# Side-chain variants of a helical minibinder against a DUF3848 protein

A binding site that mixes hydrocarbon with charge poses two problems at once: a partner must cover the nonpolar surface, and it must compensate any polar groups that it takes away from water. The site studied here, on a DUF3848 domain-containing protein from Eubacteriales, was of this kind, with aliphatic, aromatic and charged side chains spread over a largely helical surface. An 80-residue minibinder faced it with its first and third helices.

Target sequence: MNNEELNTALYQKMKREQDKYRKWLVQCPPEEILSHAYEYVVREDILMSMEELNLPDDQAIALLKQRGPLDDVFKDFSKLETDYMETVCGAIELCAERKASKEQNREVR

Starting binder sequence: SLFYRVVYQVLDVLISRLVRLKRAGELTEETIARTIDEVLEAAERYVREQGVEDPEEALDILRRIAKFIYDILAESLRNN

The two are predicted to dock like this:
Amino acid sequence: MNNEELNTALYQKMKREQDKYRKWLVQCPPEEILSHAYEYVVREDILMSMEELNLPDDQAIALLKQRGPLDDVFKDFSKLETDYMETVCGAIELCAERKASKEQNREVR
Amino acid sequence: SLFYRVVYQVLDVLISRLVRLKRAGELTEETIARTIDEVLEAAERYVREQGVEDPEEALDILRRIAKFIYDILAESLRNN
């Protein structure tokens, strides 16, 4: 299977995964449907990106082996957003700790 | 972030109105569409007033979420 065929197969697998997710949501109570609205839209954006993204063979194959590659990518997207905010907070704390430590070393002056 | 906070605030208003309609037995394709139109019309000013860096992107996301809500809820109603 060449690179184009691998990426097409991955897209088709992700598309089927999204169709199944949509069918599941239709059976949910309205409150549950509404609570997944943001995730659904992000999943649609991932799928749209896959139409134009050409992954190297090893990356496309790795995702094709997953049970739910679209869900996996969404979870990583969500983790990256969380990690960014934790990194910002960590940088603030680290800077403050260094300033406080530096001030303690100078307090006898 | 301000962007996501503003998007979620508008979404919360939309959800609350649709849940209220459901509880009143008034959730139909027509009332869903009307509620979406009313919320998105108000959201245009609100999003811009909040100082979001890219208000057009926020409104685009909200329109796409509203389309999802209409399509899925309408289909759910037709299947029940």

All structures were computed, and every verdict on binding was a prediction drawn from a modelled interface, not a measurement. Each design made one swap in the parent sequence, meaning the best-ranked binder up to that point.

## Design 1: R64F

R64F replaced an arginine in the binder's third helix that lay against target Val41 and formed a salt bridge with target Asp45. The prediction marked it as a likely setback. No reliable pose emerged, but phenylalanine cannot pair with a carboxylate, so loss of the salt bridge was a plausible cause.

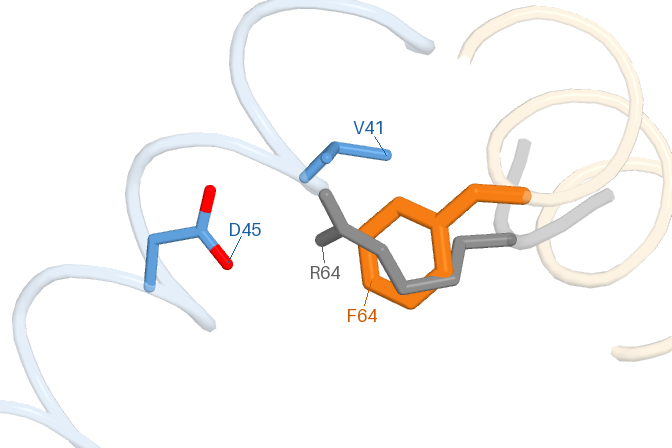
R64F beside target Val41 and Asp45, with the old side chain in gray, the new one in orange and target residues in blue. The close-ups each come from a single predicted structure, whose polar contacts are dashed; the text goes by what most predictions agree on, which may be fewer bonds.

## Design 2: N79D

N79D put a negative charge near the binder's C-terminus, where Asn79 only grazed target Val26 and Gln27. Compared with the parent sequence, it produced equivalent predicted binding. The aspartate could not be placed with confidence, though the result suggested that this peripheral position contributed little. Asn79 was retained.

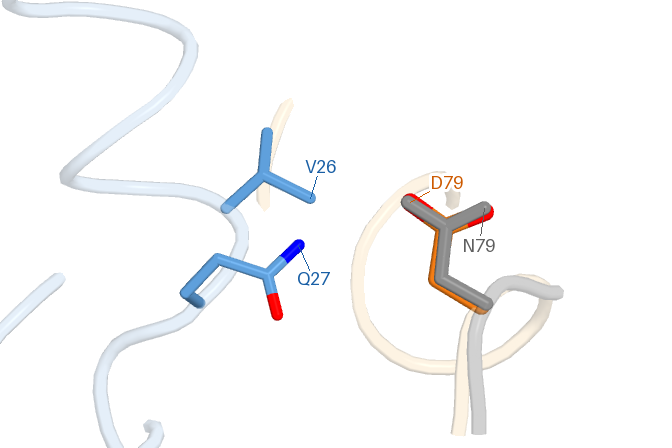
N79D with target Val26 and Gln27.

## Design 3: Y8W

Y8W enlarged a ring in the binder's first helix that had made only marginal contact with target Tyr38. With this swap, the modelled complex seemed about as tightly bound as before. Trp8 did settle against Tyr38, but that added contact was apparently not enough to matter, and the swap was not kept.

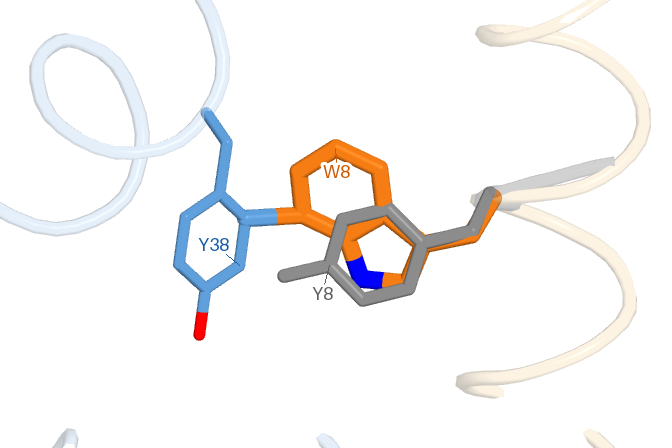
Y8W near target Tyr38, with the old binder superimposed on the new pose.

## Design 4: F68W

F68W altered a third-helix phenylalanine nestled among target Leu25, Ile33, Ala37 and Tyr40. The swap was predicted to be affinity-neutral. Trp68 kept those neighbours and reached target His36, while binder Tyr4 gained contact with target Glu81. The patch seemed to accept a larger ring without rewarding it, and Phe68 stayed.

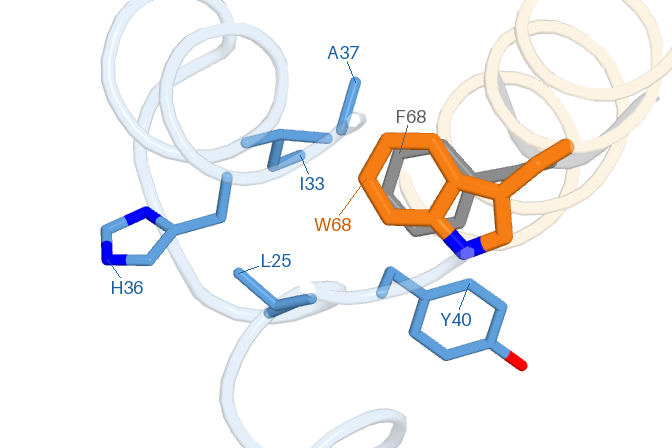
F68W among target Leu25, Ile33, His36, Ala37 and Tyr40.

## Design 5: Y4W

Y4W changed a tyrosine near the binder's N-terminus that rested on target Tyr38. Under this swap, computed binding was essentially unaffected. Trp4 leaned on the same residue, suggesting that either ring served equally well, and the parent sequence stood.

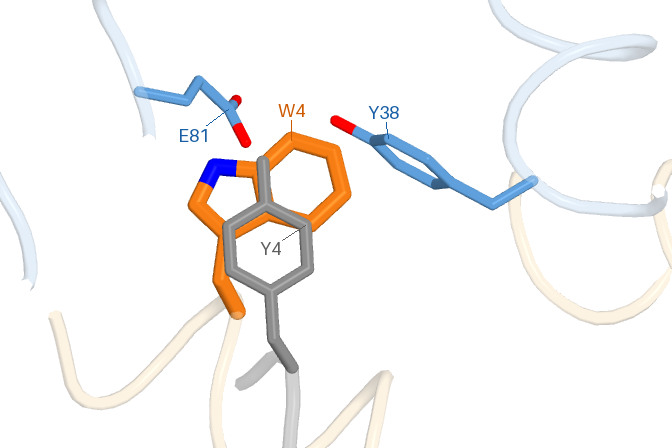
Y4W with target Tyr38 and Glu81.

## Design 6: L18W

L18W introduced an indole where a leucine of the binder's first helix met target Leu34. By prediction, it was likely a wash. Trp18 still touched Leu34, but contacts along the third helix shifted. Binder Phe68 left target Leu25, Ile33 and Ala37 and met Glu44, while binder Ile72 reached target Tyr40. These gains and losses may have cancelled, and Leu18 was kept.

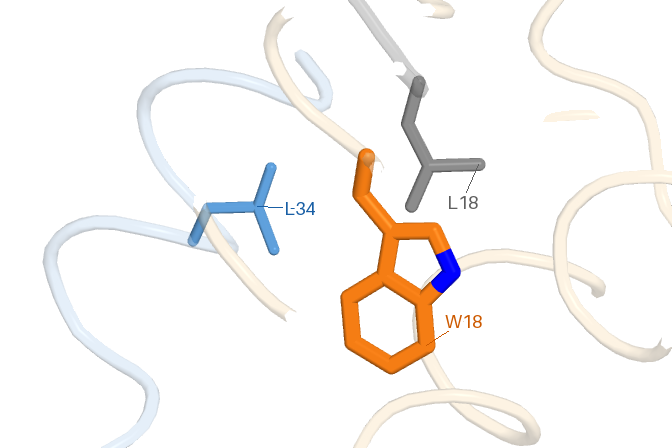
L18W next to target Leu34.

## Design 7: I72Y

I72Y replaced a third-helix isoleucine surrounded by target Arg22, Leu25, Val26 and Ile33. Relative to the parent sequence, it produced looser predicted binding. The model gave no dependable arrangement for the complex. A long, rigid phenol may have been too large for the space between the two proteins.

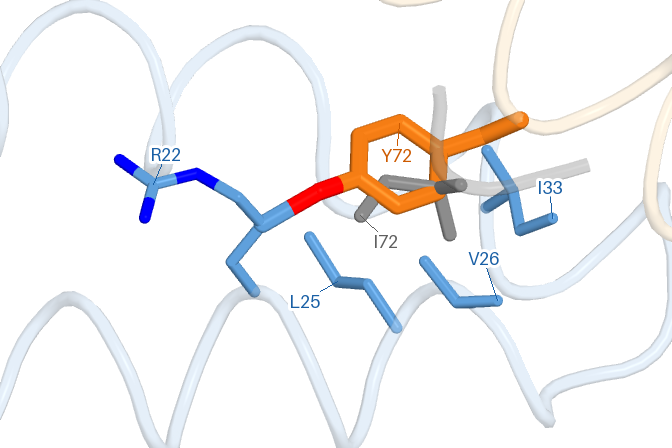
I72Y among target Arg22, Leu25, Val26 and Ile33.

## Design 8: I72F

I72F exchanged the same isoleucine, with the same target neighbours, for a ring lacking the hydroxyl. With this swap, the modelled complex seemed more loosely bound. Its pose was again uncertain. Because tyrosine and phenylalanine both fell behind, the size or shape of the ring was a likelier cause than the hydroxyl.

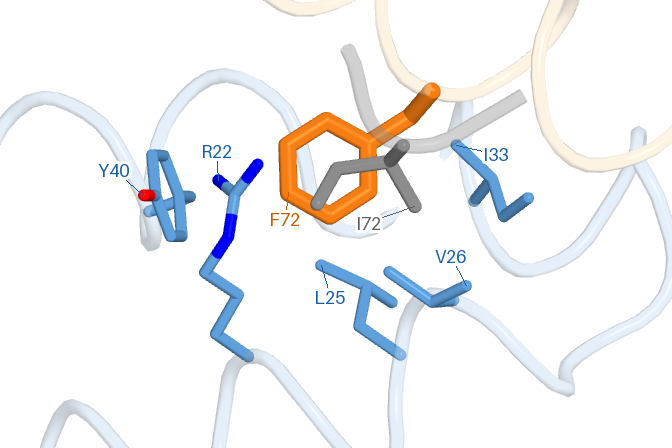
I72F with target Arg22, Leu25, Val26, Ile33 and Tyr40.

## Design 9: R64W

R64W put tryptophan in place of the binder arginine that touched target Val41 and paired with Asp45. The computed effect was affinity-reducing. No trustworthy pose was obtained, but the result echoed R64F and suggested that aromatic surface could not stand in for a flexible, positively charged side chain here.

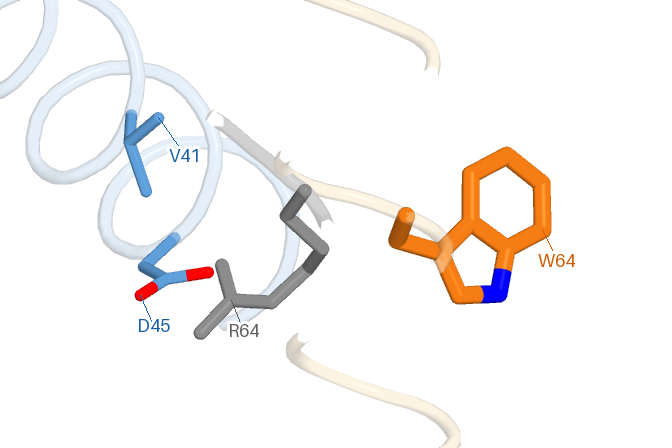
R64W beside target Val41 and Asp45.

## Design 10: D71K

D71K reversed the charge of a third-helix aspartate that lay just within reach of target Arg22. Under this swap, predicted binding was worse. The lysine's contacts could not be established. It may have turned a weak attraction to Arg22 into repulsion, since charges interact even without close packing. The starting binder was still the parent sequence.

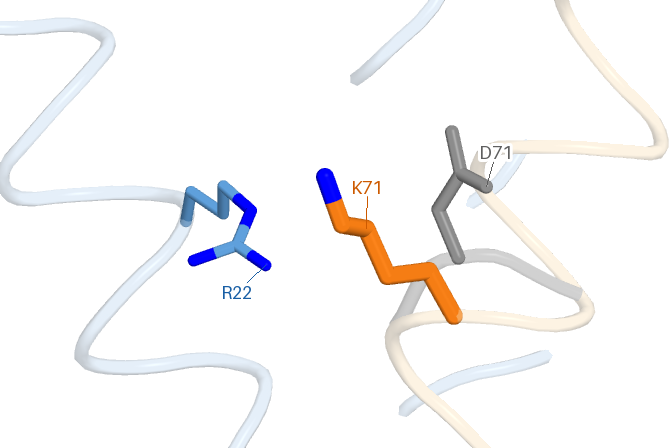
D71K near target Arg22.

## Design 11: Y8H

Y8H placed a smaller, more polar ring where binder Tyr8 skimmed target Tyr38. The prediction made it likely a large improvement, and it became the parent sequence. His8 packed against Tyr38. Elsewhere, binder Lys22 gained contact and a salt bridge with target Glu31, while binder Ser76 lost its packing against target Val26.

Contact with Tyr38 could hardly be the whole explanation, because tryptophan had made it too without benefit. The compact imidazole may have let the first helix seat differently, bringing the distant charges together.

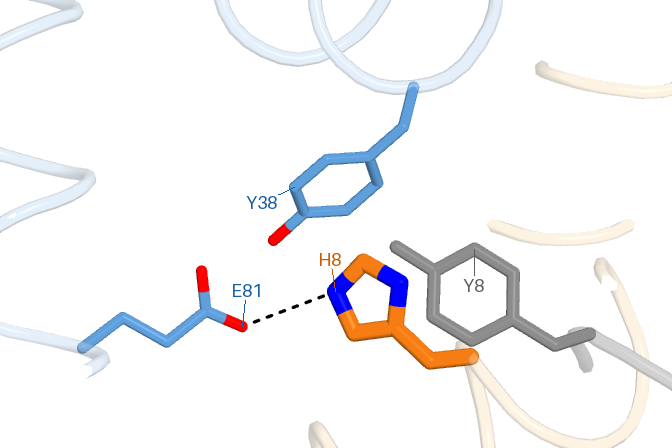
Y8H with target Tyr38 and Glu81.

## Design 12: S76N

S76N lengthened a polar residue late in the binder's third helix, where serine formed a hydrogen bond to the backbone of target Val26. Compared with the parent sequence, it produced tighter predicted binding and was carried forward alongside Y8H. Asn76 bonded to the backbone of both Val26 and the target loop residue Cys28, and it also touched Ile33. Its amide, with more reach and more hydrogen-bonding groups than a hydroxyl, probably spanned backbone sites that serine could not.

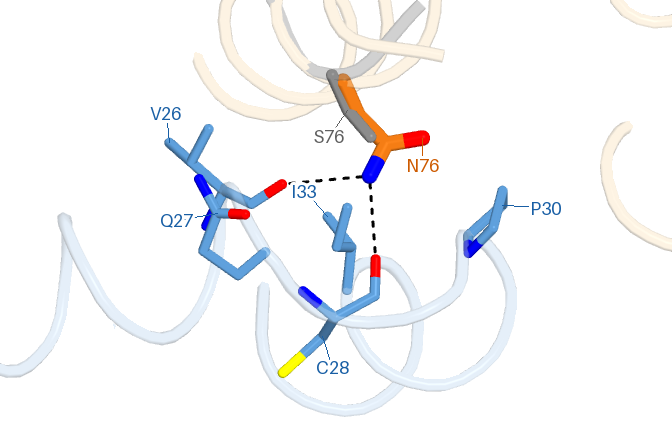
S76N with target Val26, Gln27, Cys28, Pro30 and Ile33.

## Design 13: N76L

N76L substituted leucine for the binder asparagine that bonded to the target backbone at Val26 and Cys28 and lay against Ile33. With this swap, the modelled complex seemed far more loosely bound. It had no well-defined pose. Leucine is close to asparagine in size but has no side-chain hydrogen-bonding groups, which pointed to polar contacts as the main value of this position.

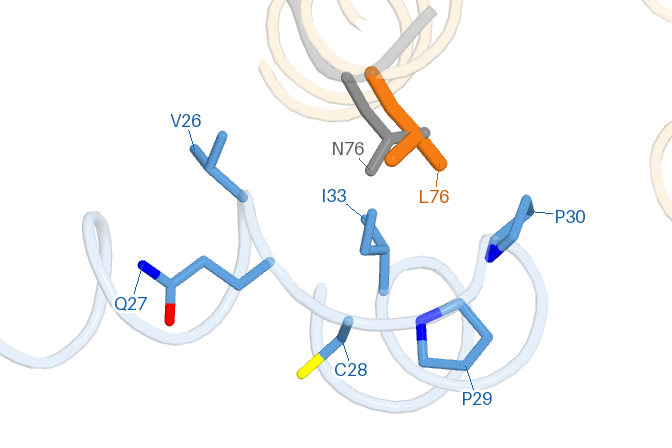
N76L near target Val26, Gln27, Cys28, Pro29, Pro30 and Ile33.

## Design 14: Y4N

Y4N removed the ring from binder Tyr4, which in the current parent sequence rested against target Glu81. The swap was classed as neutral for predicted affinity and was not adopted. Asn4 scarcely reached Glu81. Since neither a larger nor a smaller residue had changed the outcome, this contact appeared dispensable.

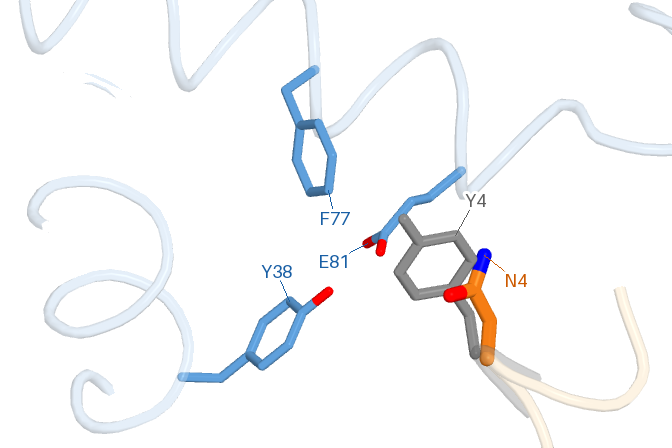
Y4N with target Tyr38, Phe77 and Glu81.

## Design 15: I72A

I72A trimmed binder Ile72, then in contact with target Arg22, Val26 and Ile33, to a methyl side chain. Under this swap, predicted binding was better, and the design became the parent sequence. Ala72 only brushed Val26 and Ile33, while binder Ile61 gained contact with target Val41. Taken with the two aromatic swaps here, this suggested that less bulk let the third helix settle more favorably along the target, even at the cost of local packing.

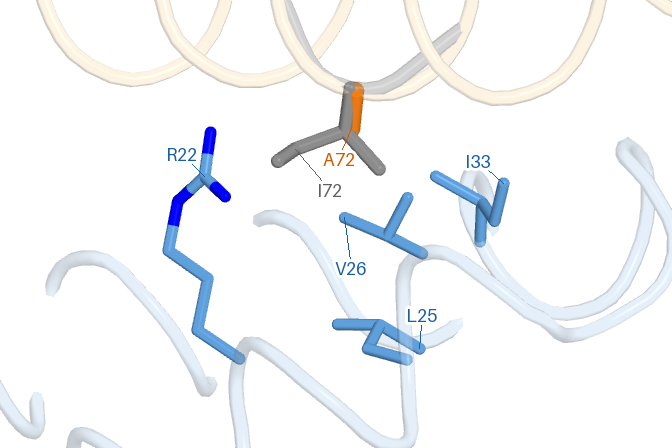
I72A among target Arg22, Leu25, Val26 and Ile33.

## Design 16: F68M

F68M put a flexible thioether in place of the binder ring that lay against target Leu25, Ala37 and Tyr40. The swap was predicted to reduce affinity, so Phe68 remained. Met68 touched the same residues, leaving the result unexplained by contacts alone. A flat, rigid ring may have fitted this surface better, consistent with the earlier tolerance of tryptophan.

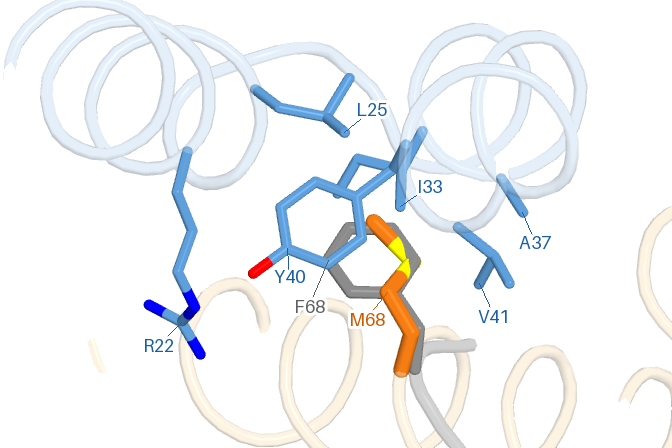
F68M with target Arg22, Leu25, Ile33, Ala37, Tyr40 and Val41.

## The combined swaps: Y8H, I72A and S76N

Design 15, carrying Y8H, I72A and S76N, ranked highest in the series. It was predicted to bind far better than the starting binder, and its interface was modelled with confidence.

Final binder sequence: SLFYRVVHQVLDVLISRLVRLKRAGELTEETIARTIDEVLEAAERYVREQGVEDPEEALDILRRIAKFIYDALAENLRNN

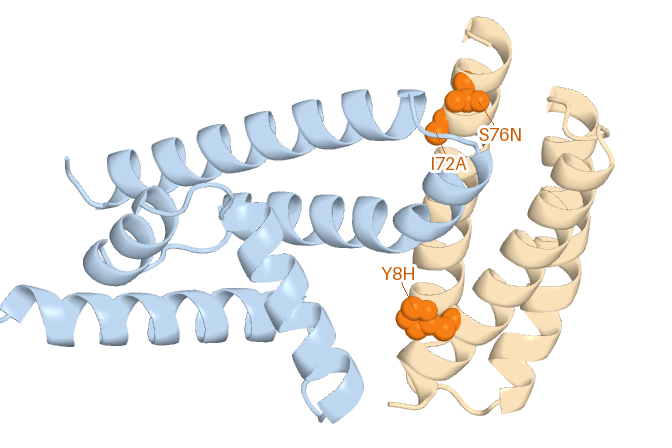
The whole final complex, with the target in pale blue, the binder in pale orange and the side chains that differ from the start as orange spheres.

## What the target favored in a binder

The predictions favored a nonpolar core flanked by specific polar contacts. On the binder's first helix, Leu11 covered target Tyr38, and Ile15 and Leu18 covered target Leu34. On the third, Ile61, Ile65, Ile69 and Leu73 followed the target helix from Val41 back to Pro30. Of these binder residues only Leu18 was varied, so their roles were inferred mainly from the model.

Histidine was the preferred ring at binder position 8, where in the final complex it met target Tyr38 and formed a hydrogen bond with Glu81. The predictions also favored an aromatic ring at position 68, a small side chain at 72, and asparagine at 76 to engage the target backbone at Val26 and Cys28. Complementary charges bordered the core, with binder Lys22, Arg64 and Glu75 paired to target Glu31, Asp45 and Arg22, respectively.

Tryptophan at binder positions 4, 8, 18 or 68 brought no expected gain. The changes to avoid, by these predictions, were aromatic residues at 64 or 72, a positive charge at 71, methionine at 68 and, above all, a nonpolar residue such as leucine in place of the hydrogen-bonding amide at 76.